Designing a minibinder against a beta-1,4-galactosyltransferase

The target is a beta-1,4-galactosyltransferase from Eubacteriales.

Target sequence: MIFVVLGTQKFQLNRLLKEVDDLIERGDITEEVMAQIGFSDYEPKNYKYYRFLDKDQFDNYIAGSTMVITHSGVGSILAALKVKKPVVIYPRLKKYHEHVDDHQLDIARAFEKKKYVICKHDDETLAQAMQRCDEYPFEEYVSNTNNIIGMIQDFLDKNTIHIS

Starting binder sequence: MGKLSKKQRKKLHKLIEKFAKLVYELRDNAGTIKSSKIYKKMEKVMKKAYKIYKKAGIYLAEPYPVGVEKLLVIVFLQ

Co-folded model of the target and the binder:
């Protein structure tokens, strides 16, 4: 089962949901698909969906998945990486009016640089990104968050601008 | 000149501690409906921290909402 995750904030990602329908109709996806679509307006035609899931439902769909296709939500990415699932990130883009900026693309590229995920590029199809997973040398995600307070303090100190 | 008072530094540290607790909660509830509420709390904590900096004449270089997402990337990819 392929699990598709759009998150729980009020932002659209209809483009992903439509592309998944198209791939099922073309026969490029033959595996069952389950989606968590949140506030996105497009309702899938060829696969099951929920708008929102509780923790047990979400964890069960992650555990039962062969691949997770997700927006750049750090929470959903980490849930999939925790149980060592292949992850394809489909970032929201400003050019499609899916978000106010391209920060989801920046997040996706940061995870991809570490080889934890595959980021779908705008110049490729979802099917092409999914195919790249088959022989991709995913690195195992290892959390190293022993000093979260110090990390936050250092970030804030580096980002300050004084006004004189 | 921009400088945090002793009282402002104490208040900021408590906000950073609260944010750190929320990072742990997000890790433990990642990908669920609860994560939406946790993100809202994170934004509120950072908004309060931003107001403390602004009152002291100190501004954050990056826009506040993007700052939360960047903090999460730093924490989880480091």
């Amino acid at each position: 089962m392929i699990f598709v995750v759009l998150g729980t904030q009020k932002f659209q990602l209809n483009r992903l949901l439509k592309e998944v329908d198209d791939l099922i109709e073309r026969g490029d996806i033959t595996e069952e698909v389950m989606a968590q679509i949140g506030f996105s307006d497009y309702e899938p035609k060829n696969y099951k969906y929920y708008r929102f899931l509780d923790k047990d439902q979400f964890d069960n769909y992650i555990a039962g998945s062969t691949m997770v296709i997700t927006h750049s939500g750090v929470g959903s990415i980490l849930a999939a990486l925790k149980v060592k699932k292949p992850v394809v990130i489909y970032p929201r883009l400003k050019k499609y009016h899916e978000h106010v900026d391209d920060h989801q693309l920046d997040i996706a590229r940061a995870f991809e640089k570490k080889k934890y995920v595959i980021c779908k590029h705008d110049d490729e199809t979802l099917a092409q990104a999914m195919q790249r997973c088959d022989e991709y040398p995913f690195e195992e995600y290892v959390s190293n968050t022993n000093n979260i307070i110090g990390m936050i303090q250092d970030f804030l100190d580096k980002n300050t601008i004084h006004i004189s | 000149m921009g400088k945090l008072s002793k009282k402002q530094r104490k208040k900021l540290h408590k906000l950073i501690e609260k944010f750190a607790k929320l990072v742990y909660e997000l890790r433990d509830n990642a990908g669920t409906i609860k994560s939406s509420k946790i993100y809202k709390k994170m934004e509120k904590v950072m908004k309060k921290a931003y107001k403390i900096y602004k009152k002291a004449g100190i501004y954050l270089a990056e826009p506040y909402p993007v700052g939360v997402e960047k903090l999460l990337v730093i924490v989880f990819l480091q």

All structures here are predicted, and every verdict on binding is computed from them rather than measured.

L77, in the binder's third helix, rests against target A110, F111 and Y116. Which binds more strongly, the L77V variant or the starting design? They are predicted to be equivalent, so the starting design remains the running best. Valine keeps A110 and F111 but loses Y116, a contact that seems dispensable.

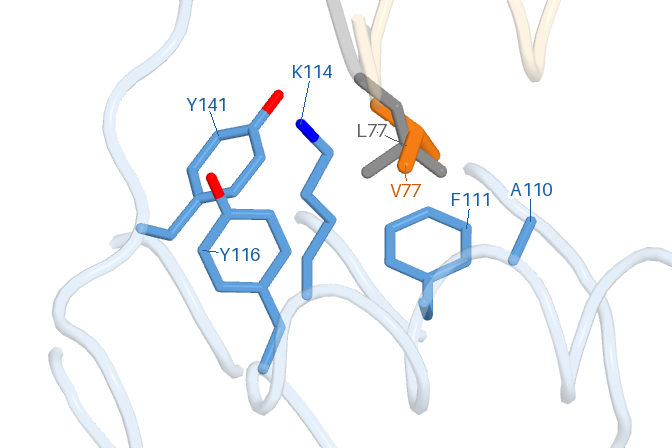
L77V near target A110, F111 and Y116, with the old side chain gray, the new one orange and target residues blue. Here and below, any dashes link polar atoms that lie close in one sampled model; a bond that most other predictions lack is treated as absent in the text.

Binder loop residues A30 and Q78 touch target G75 and M151 respectively, while Y39 in the second helix grazes target Q9, V74 and G75. Do A30R, Y39R and Q78N together favour binding or disfavour it? They are predicted to disfavour it strongly and are dropped. The binder cannot be placed reliably, so no single mutation can be blamed.

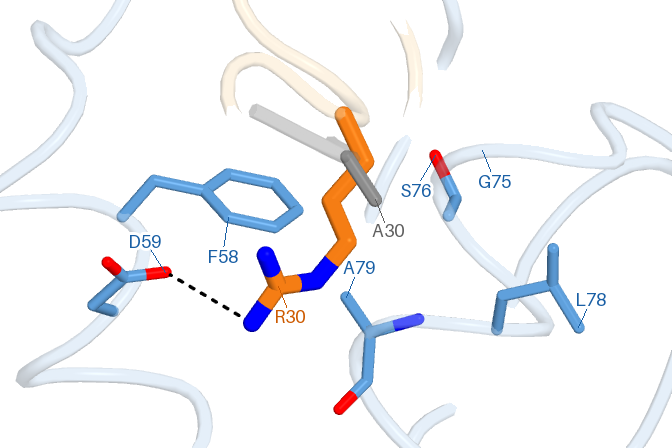
A30R near target F58, G75 and A79.

A20, in the binder's first helix, meets target I148, A30 meets target G75, and the binder's strand residue I58 meets target T160 and H162. Would a variant with A20L, A30K and I58L bind better or worse? Worse, by prediction, and it is set aside. Its placement is again uncertain. Larger residues at 20 or 30 might crowd the interface, but neither is tested alone.

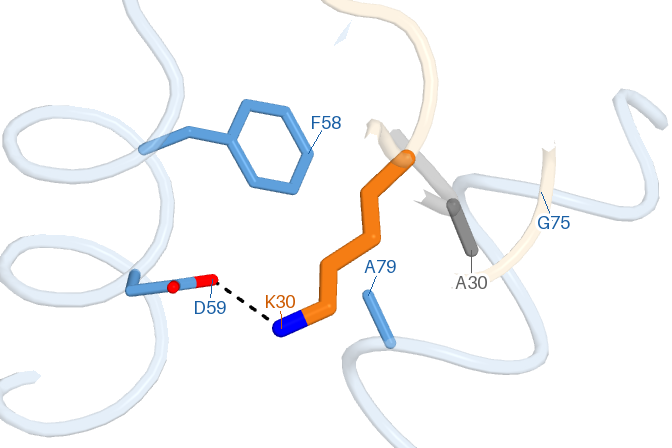
A30K near target F58, G75 and A79.

L71, in the binder's third helix, lies against target I152 and F155. Is binding preserved, improved or reduced following L71I? It is predicted to be preserved, and the running best stands. Isoleucine reaches both partners, suggesting that either shape of this hydrophobic side chain fits.

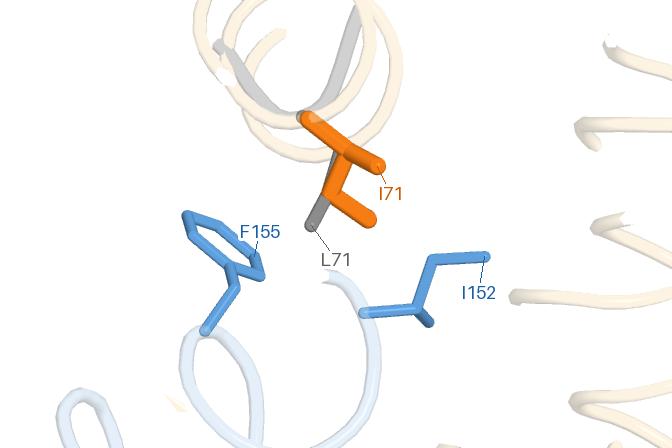
L71I beside target I152 and F155.

R27, in the binder's first helix, only brushes target T145. What is the expected effect of R27Y on binding? Essentially none, so arginine stays. Tyrosine touches target K82 and makes a backbone hydrogen bond with it, while binder L60 loses target N159. Gains and losses may cancel.

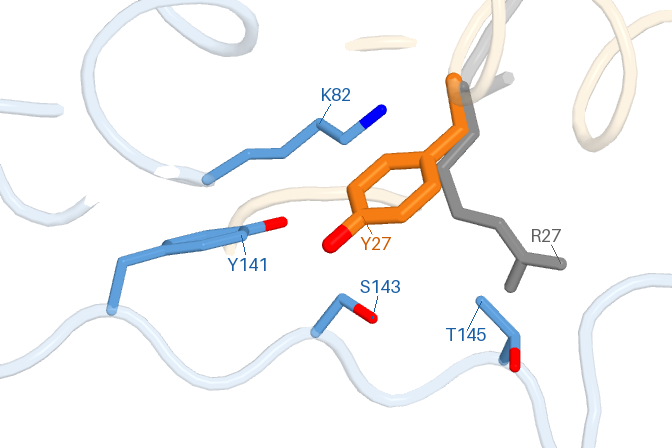
R27Y near target K82 and T145.

S35 and S36, in the binder's second helix, skim target T8, and L77 occupies the target's A110, F111 and Y116 patch. Which binds more strongly, the running best or a variant with S35V, S36H and L77Y? The running best, according to the prediction. The discarded variant has no dependable placement, so its contacts offer no explanation.

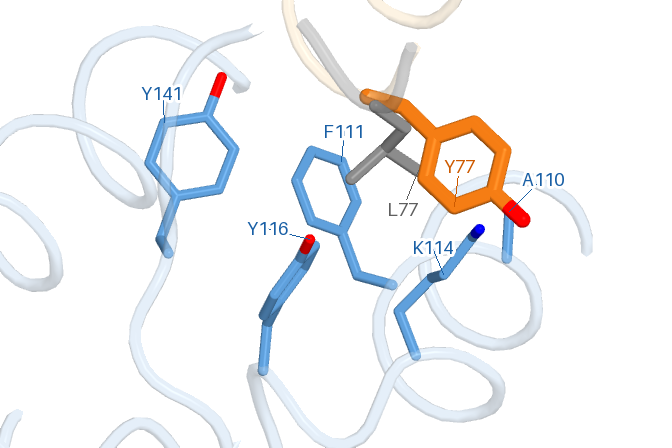
L77Y near target A110, F111 and Y116.

Binder S36 makes only slight contact with target T8. Does S36T alone favour binding or disfavour it? Neither, the model suggests, and serine is kept. Threonine hydrogen-bonds to T8, including its backbone. Such bonds may only replace those the same groups would make with water.

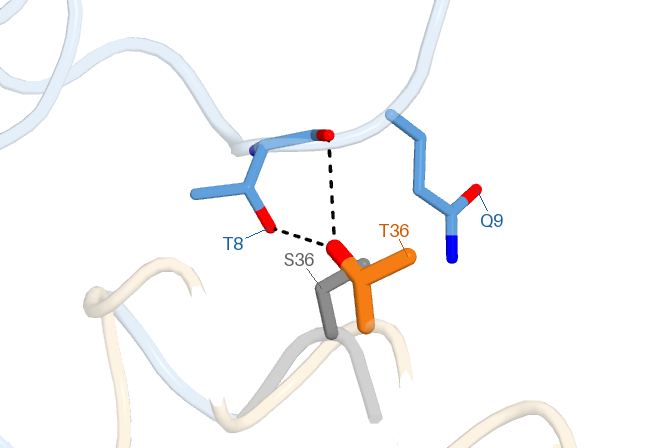
S36T beside target T8 and Q9.

V75, in the binder's third helix, touches target I148. Would the V75I variant bind better or worse? It is predicted to bind better and becomes the running best. Isoleucine keeps I148 and also reaches target M151, while binder T32 gains target F58. The extra carbon probably fills spare room against the hydrophobic face of the target helix.

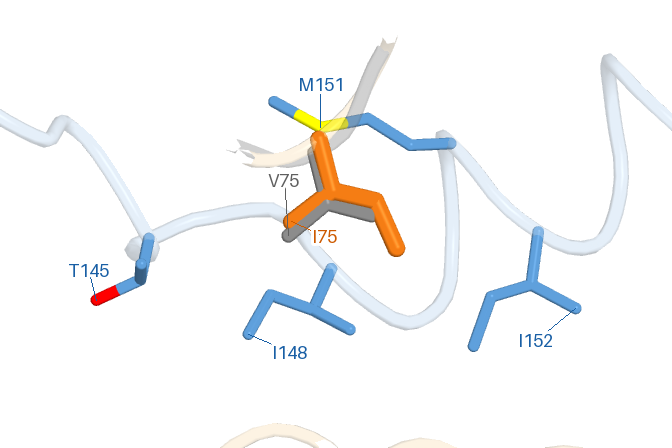
V75I near target I148, M151 and I152.

Binder A30 now touches target G75 and A79. Y59, in the binder's strand, pairs backbones with target I161 and touches I163, and G67 in the third helix grazes target F155. Is binding preserved, improved or reduced following A30P, Y59E and G67A? Predicted binding improves, and all three join V75I in the running best.

Proline adds target L78, alanine settles against F155, and glutamate retains tyrosine's contacts, though binder G31 and S35 lose hydrogen bonds. Proline may stiffen the loop and alanine may steady the helix, but their contributions cannot be separated.

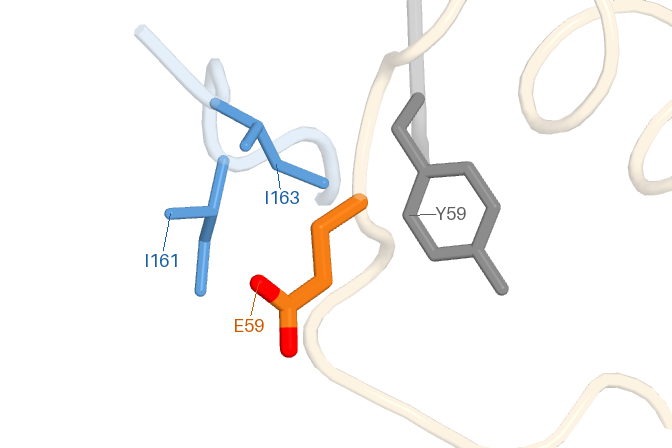
Y59E beside target I161 and I163.

Binder L71 contacts target I152 and F155. What should L71A do to binding? It is expected to diminish it, so leucine stays. Alanine keeps F155 but loses I152, which binder I75 now touches. Since isoleucine is tolerated here, the position seems to need hydrophobic bulk more than one exact shape.

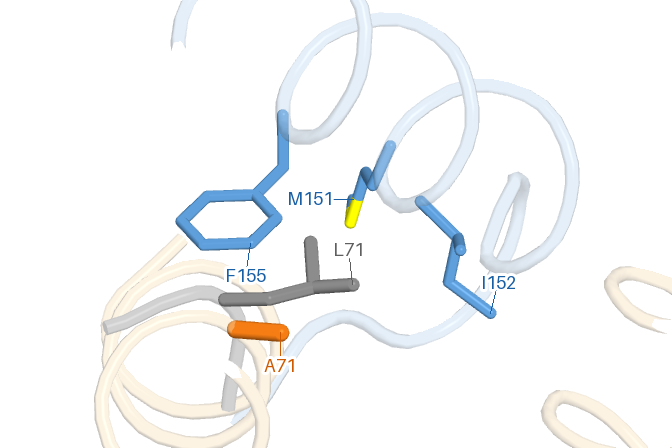
L71A near target M151, I152 and F155.

I16, in the binder's first helix, lies along target I149, I152, Q153 and L156. Binder loop residue G57 grazes target I163, and E59 pairs with target I161. How does a variant with I16L, G57F and E59I rank against the running best? The running best is predicted to bind far more strongly and is retained.

Leucine loses L156, phenylalanine makes only glancing contacts, and I59 no longer pairs with I161. Binder I58 also loses target T160. A disturbed strand is a plausible cause, though no mutation is isolated.

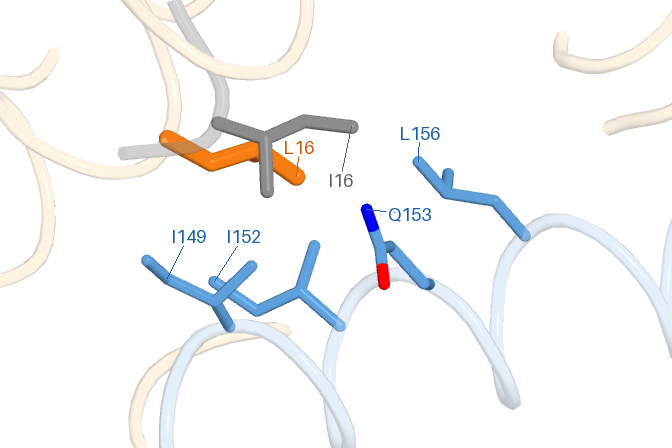
I16L near target I149, I152, Q153 and L156.

Binder E59 and loop residue A61 pair backbones with target I161 and N159 respectively, and V73 in the third helix touches target I107. Do E59K, A61R and V73R favour binding or disfavour it? They heavily disfavour it in the prediction, and none is kept.

The contacts do not explain this: the pairings survive, R61 adds a hydrogen bond to target K158's backbone, and R73 still touches I107. The added positive charge, or a bulky arginine against a hydrophobic surface, could be costly.

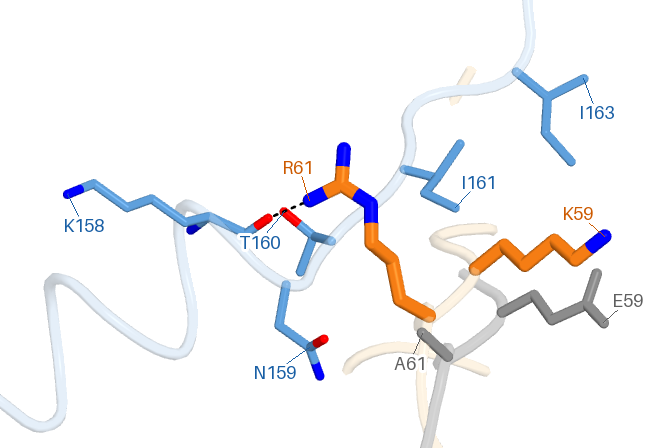
E59K and A61R near target K158, N159, I161 and I163.

E69, in the binder's third helix, hydrogen-bonds to target H103. Would the E69H variant bind better or worse? Worse, the model predicts, so glutamate remains. Histidine loses that bond and merely brushes target I107. Glutamate's flexible reach and hydrogen-bond-accepting carboxylate probably suit H103 better.

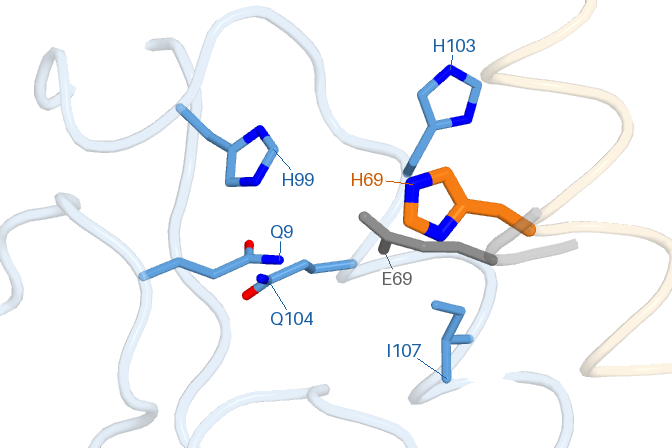
E69H near target H103 and I107.

Binder I16 contacts target I149, I152, Q153 and L156. Is binding preserved, improved or reduced following I16Y? Predicted binding is preserved, and isoleucine stays. Tyrosine keeps the same partners, and binder Y53 gains a hydrogen bond to target D157. The site apparently has room for a ring without rewarding it.

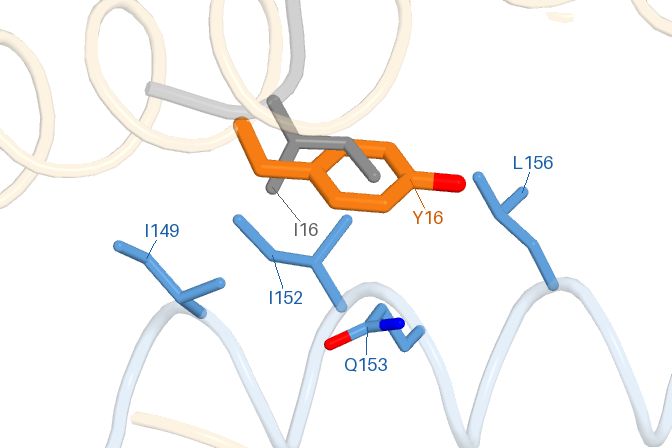
I16Y near target I149, I152, Q153 and L156.

L12, in the binder's first helix, hardly reaches target L156. What effect is expected from L12M? No appreciable change in binding, which leaves the running best as it is. Methionine is just as marginal a contact, so this position probably contributes little directly.

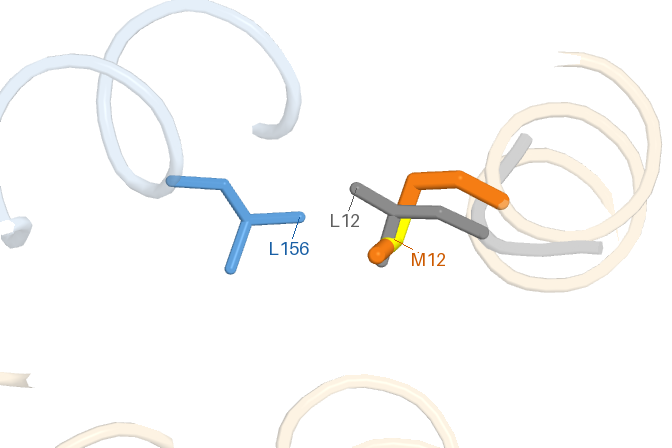
L12M near target L156.

Binder V73 sits against target I107. Which binds more strongly, the V73A variant or the running best? The variant is predicted to be stronger and becomes the running best. Alanine still touches I107, while binder K70 gains target H103 and binder F76 gains target T145. A smaller side chain may let the helix seat more closely, and alanine also favours helices more than valine does.

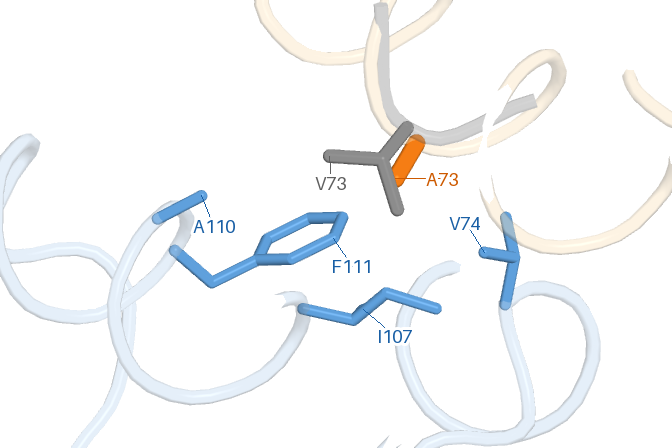
V73A near target V74, I107, A110 and F111.

V23, in the binder's first helix, touches target I148, and binder S36 touches target T8. Binder loop residue E62 makes a backbone hydrogen bond with target N159 but lies near the like-charged target D101. Do V23E, S36P and E62Y favour binding or disfavour it? They are predicted to disfavour it greatly and are not adopted.

E23 has no stable partner, and neighbouring Y24 loses I148 too. Proline keeps T8, while tyrosine removes the charge repulsion and touches N159 without the hydrogen bond. Lost hydrophobic cover on I148 or proline straining its helix could be responsible, but the effects are entangled.

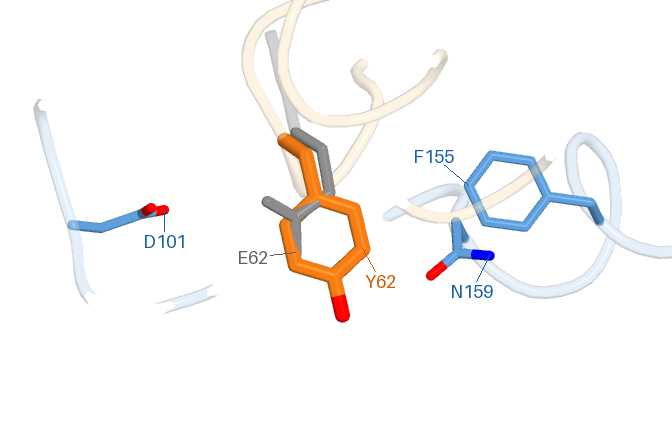
E62Y near target D101, F155 and N159.

The best design overall carries A30P, Y59E, G67A, V73A and V75I. It is predicted to bind far better than the starting design, with a confidently modelled interface.

Final binder sequence: MGKLSKKQRKKLHKLIEKFAKLVYELRDNPGTIKSSKIYKKMEKVMKKAYKIYKKAGIELAEPYPVAVEKLLAIIFLQ

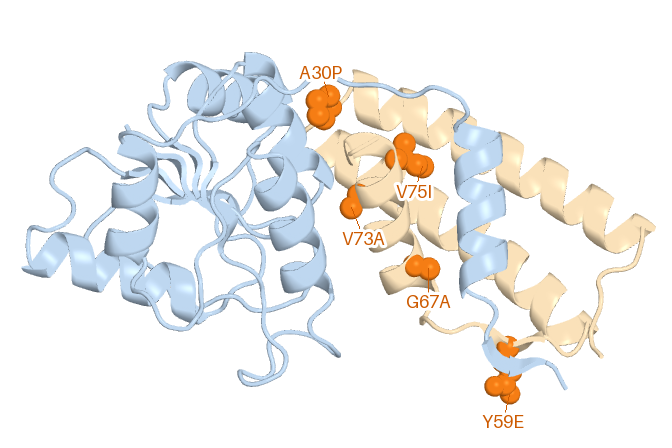
The final complex, with the target pale blue, the binder pale orange and side chains that differ from the start as orange spheres.

The predictions favour hydrophobic cover along the target helix bearing I148, M151, I152, F155 and L156, supplied by binder positions 16, 19, 20, 23, 24, 71, 74 and 75. Position 71 wants leucine or isoleucine over alanine, 75 prefers isoleucine to valine, and 16 accepts isoleucine or tyrosine.

Across the binder's third helix, the predictions favour a small alanine at 73 against target I107, glutamate at 69 for target H103, and leucine or valine at 77 against target A110 and F111. Binder F76 lies against target V74 and L78, and the binder backbone at 61 pairs with target N159, while proline at 30 and alanine at 67 are supported only as part of a group.

The clearest things to avoid are alanine at 71 and histidine at 69. Combinations that put long positive side chains at 30 or 73, put glutamate at 23, or disturb the strand are also disfavoured, with individual blame uncertain. Added hydrogen bonds at 27 or 36 bring no predicted gain, so matching side-chain size to the target's hydrophobic surface looks more productive.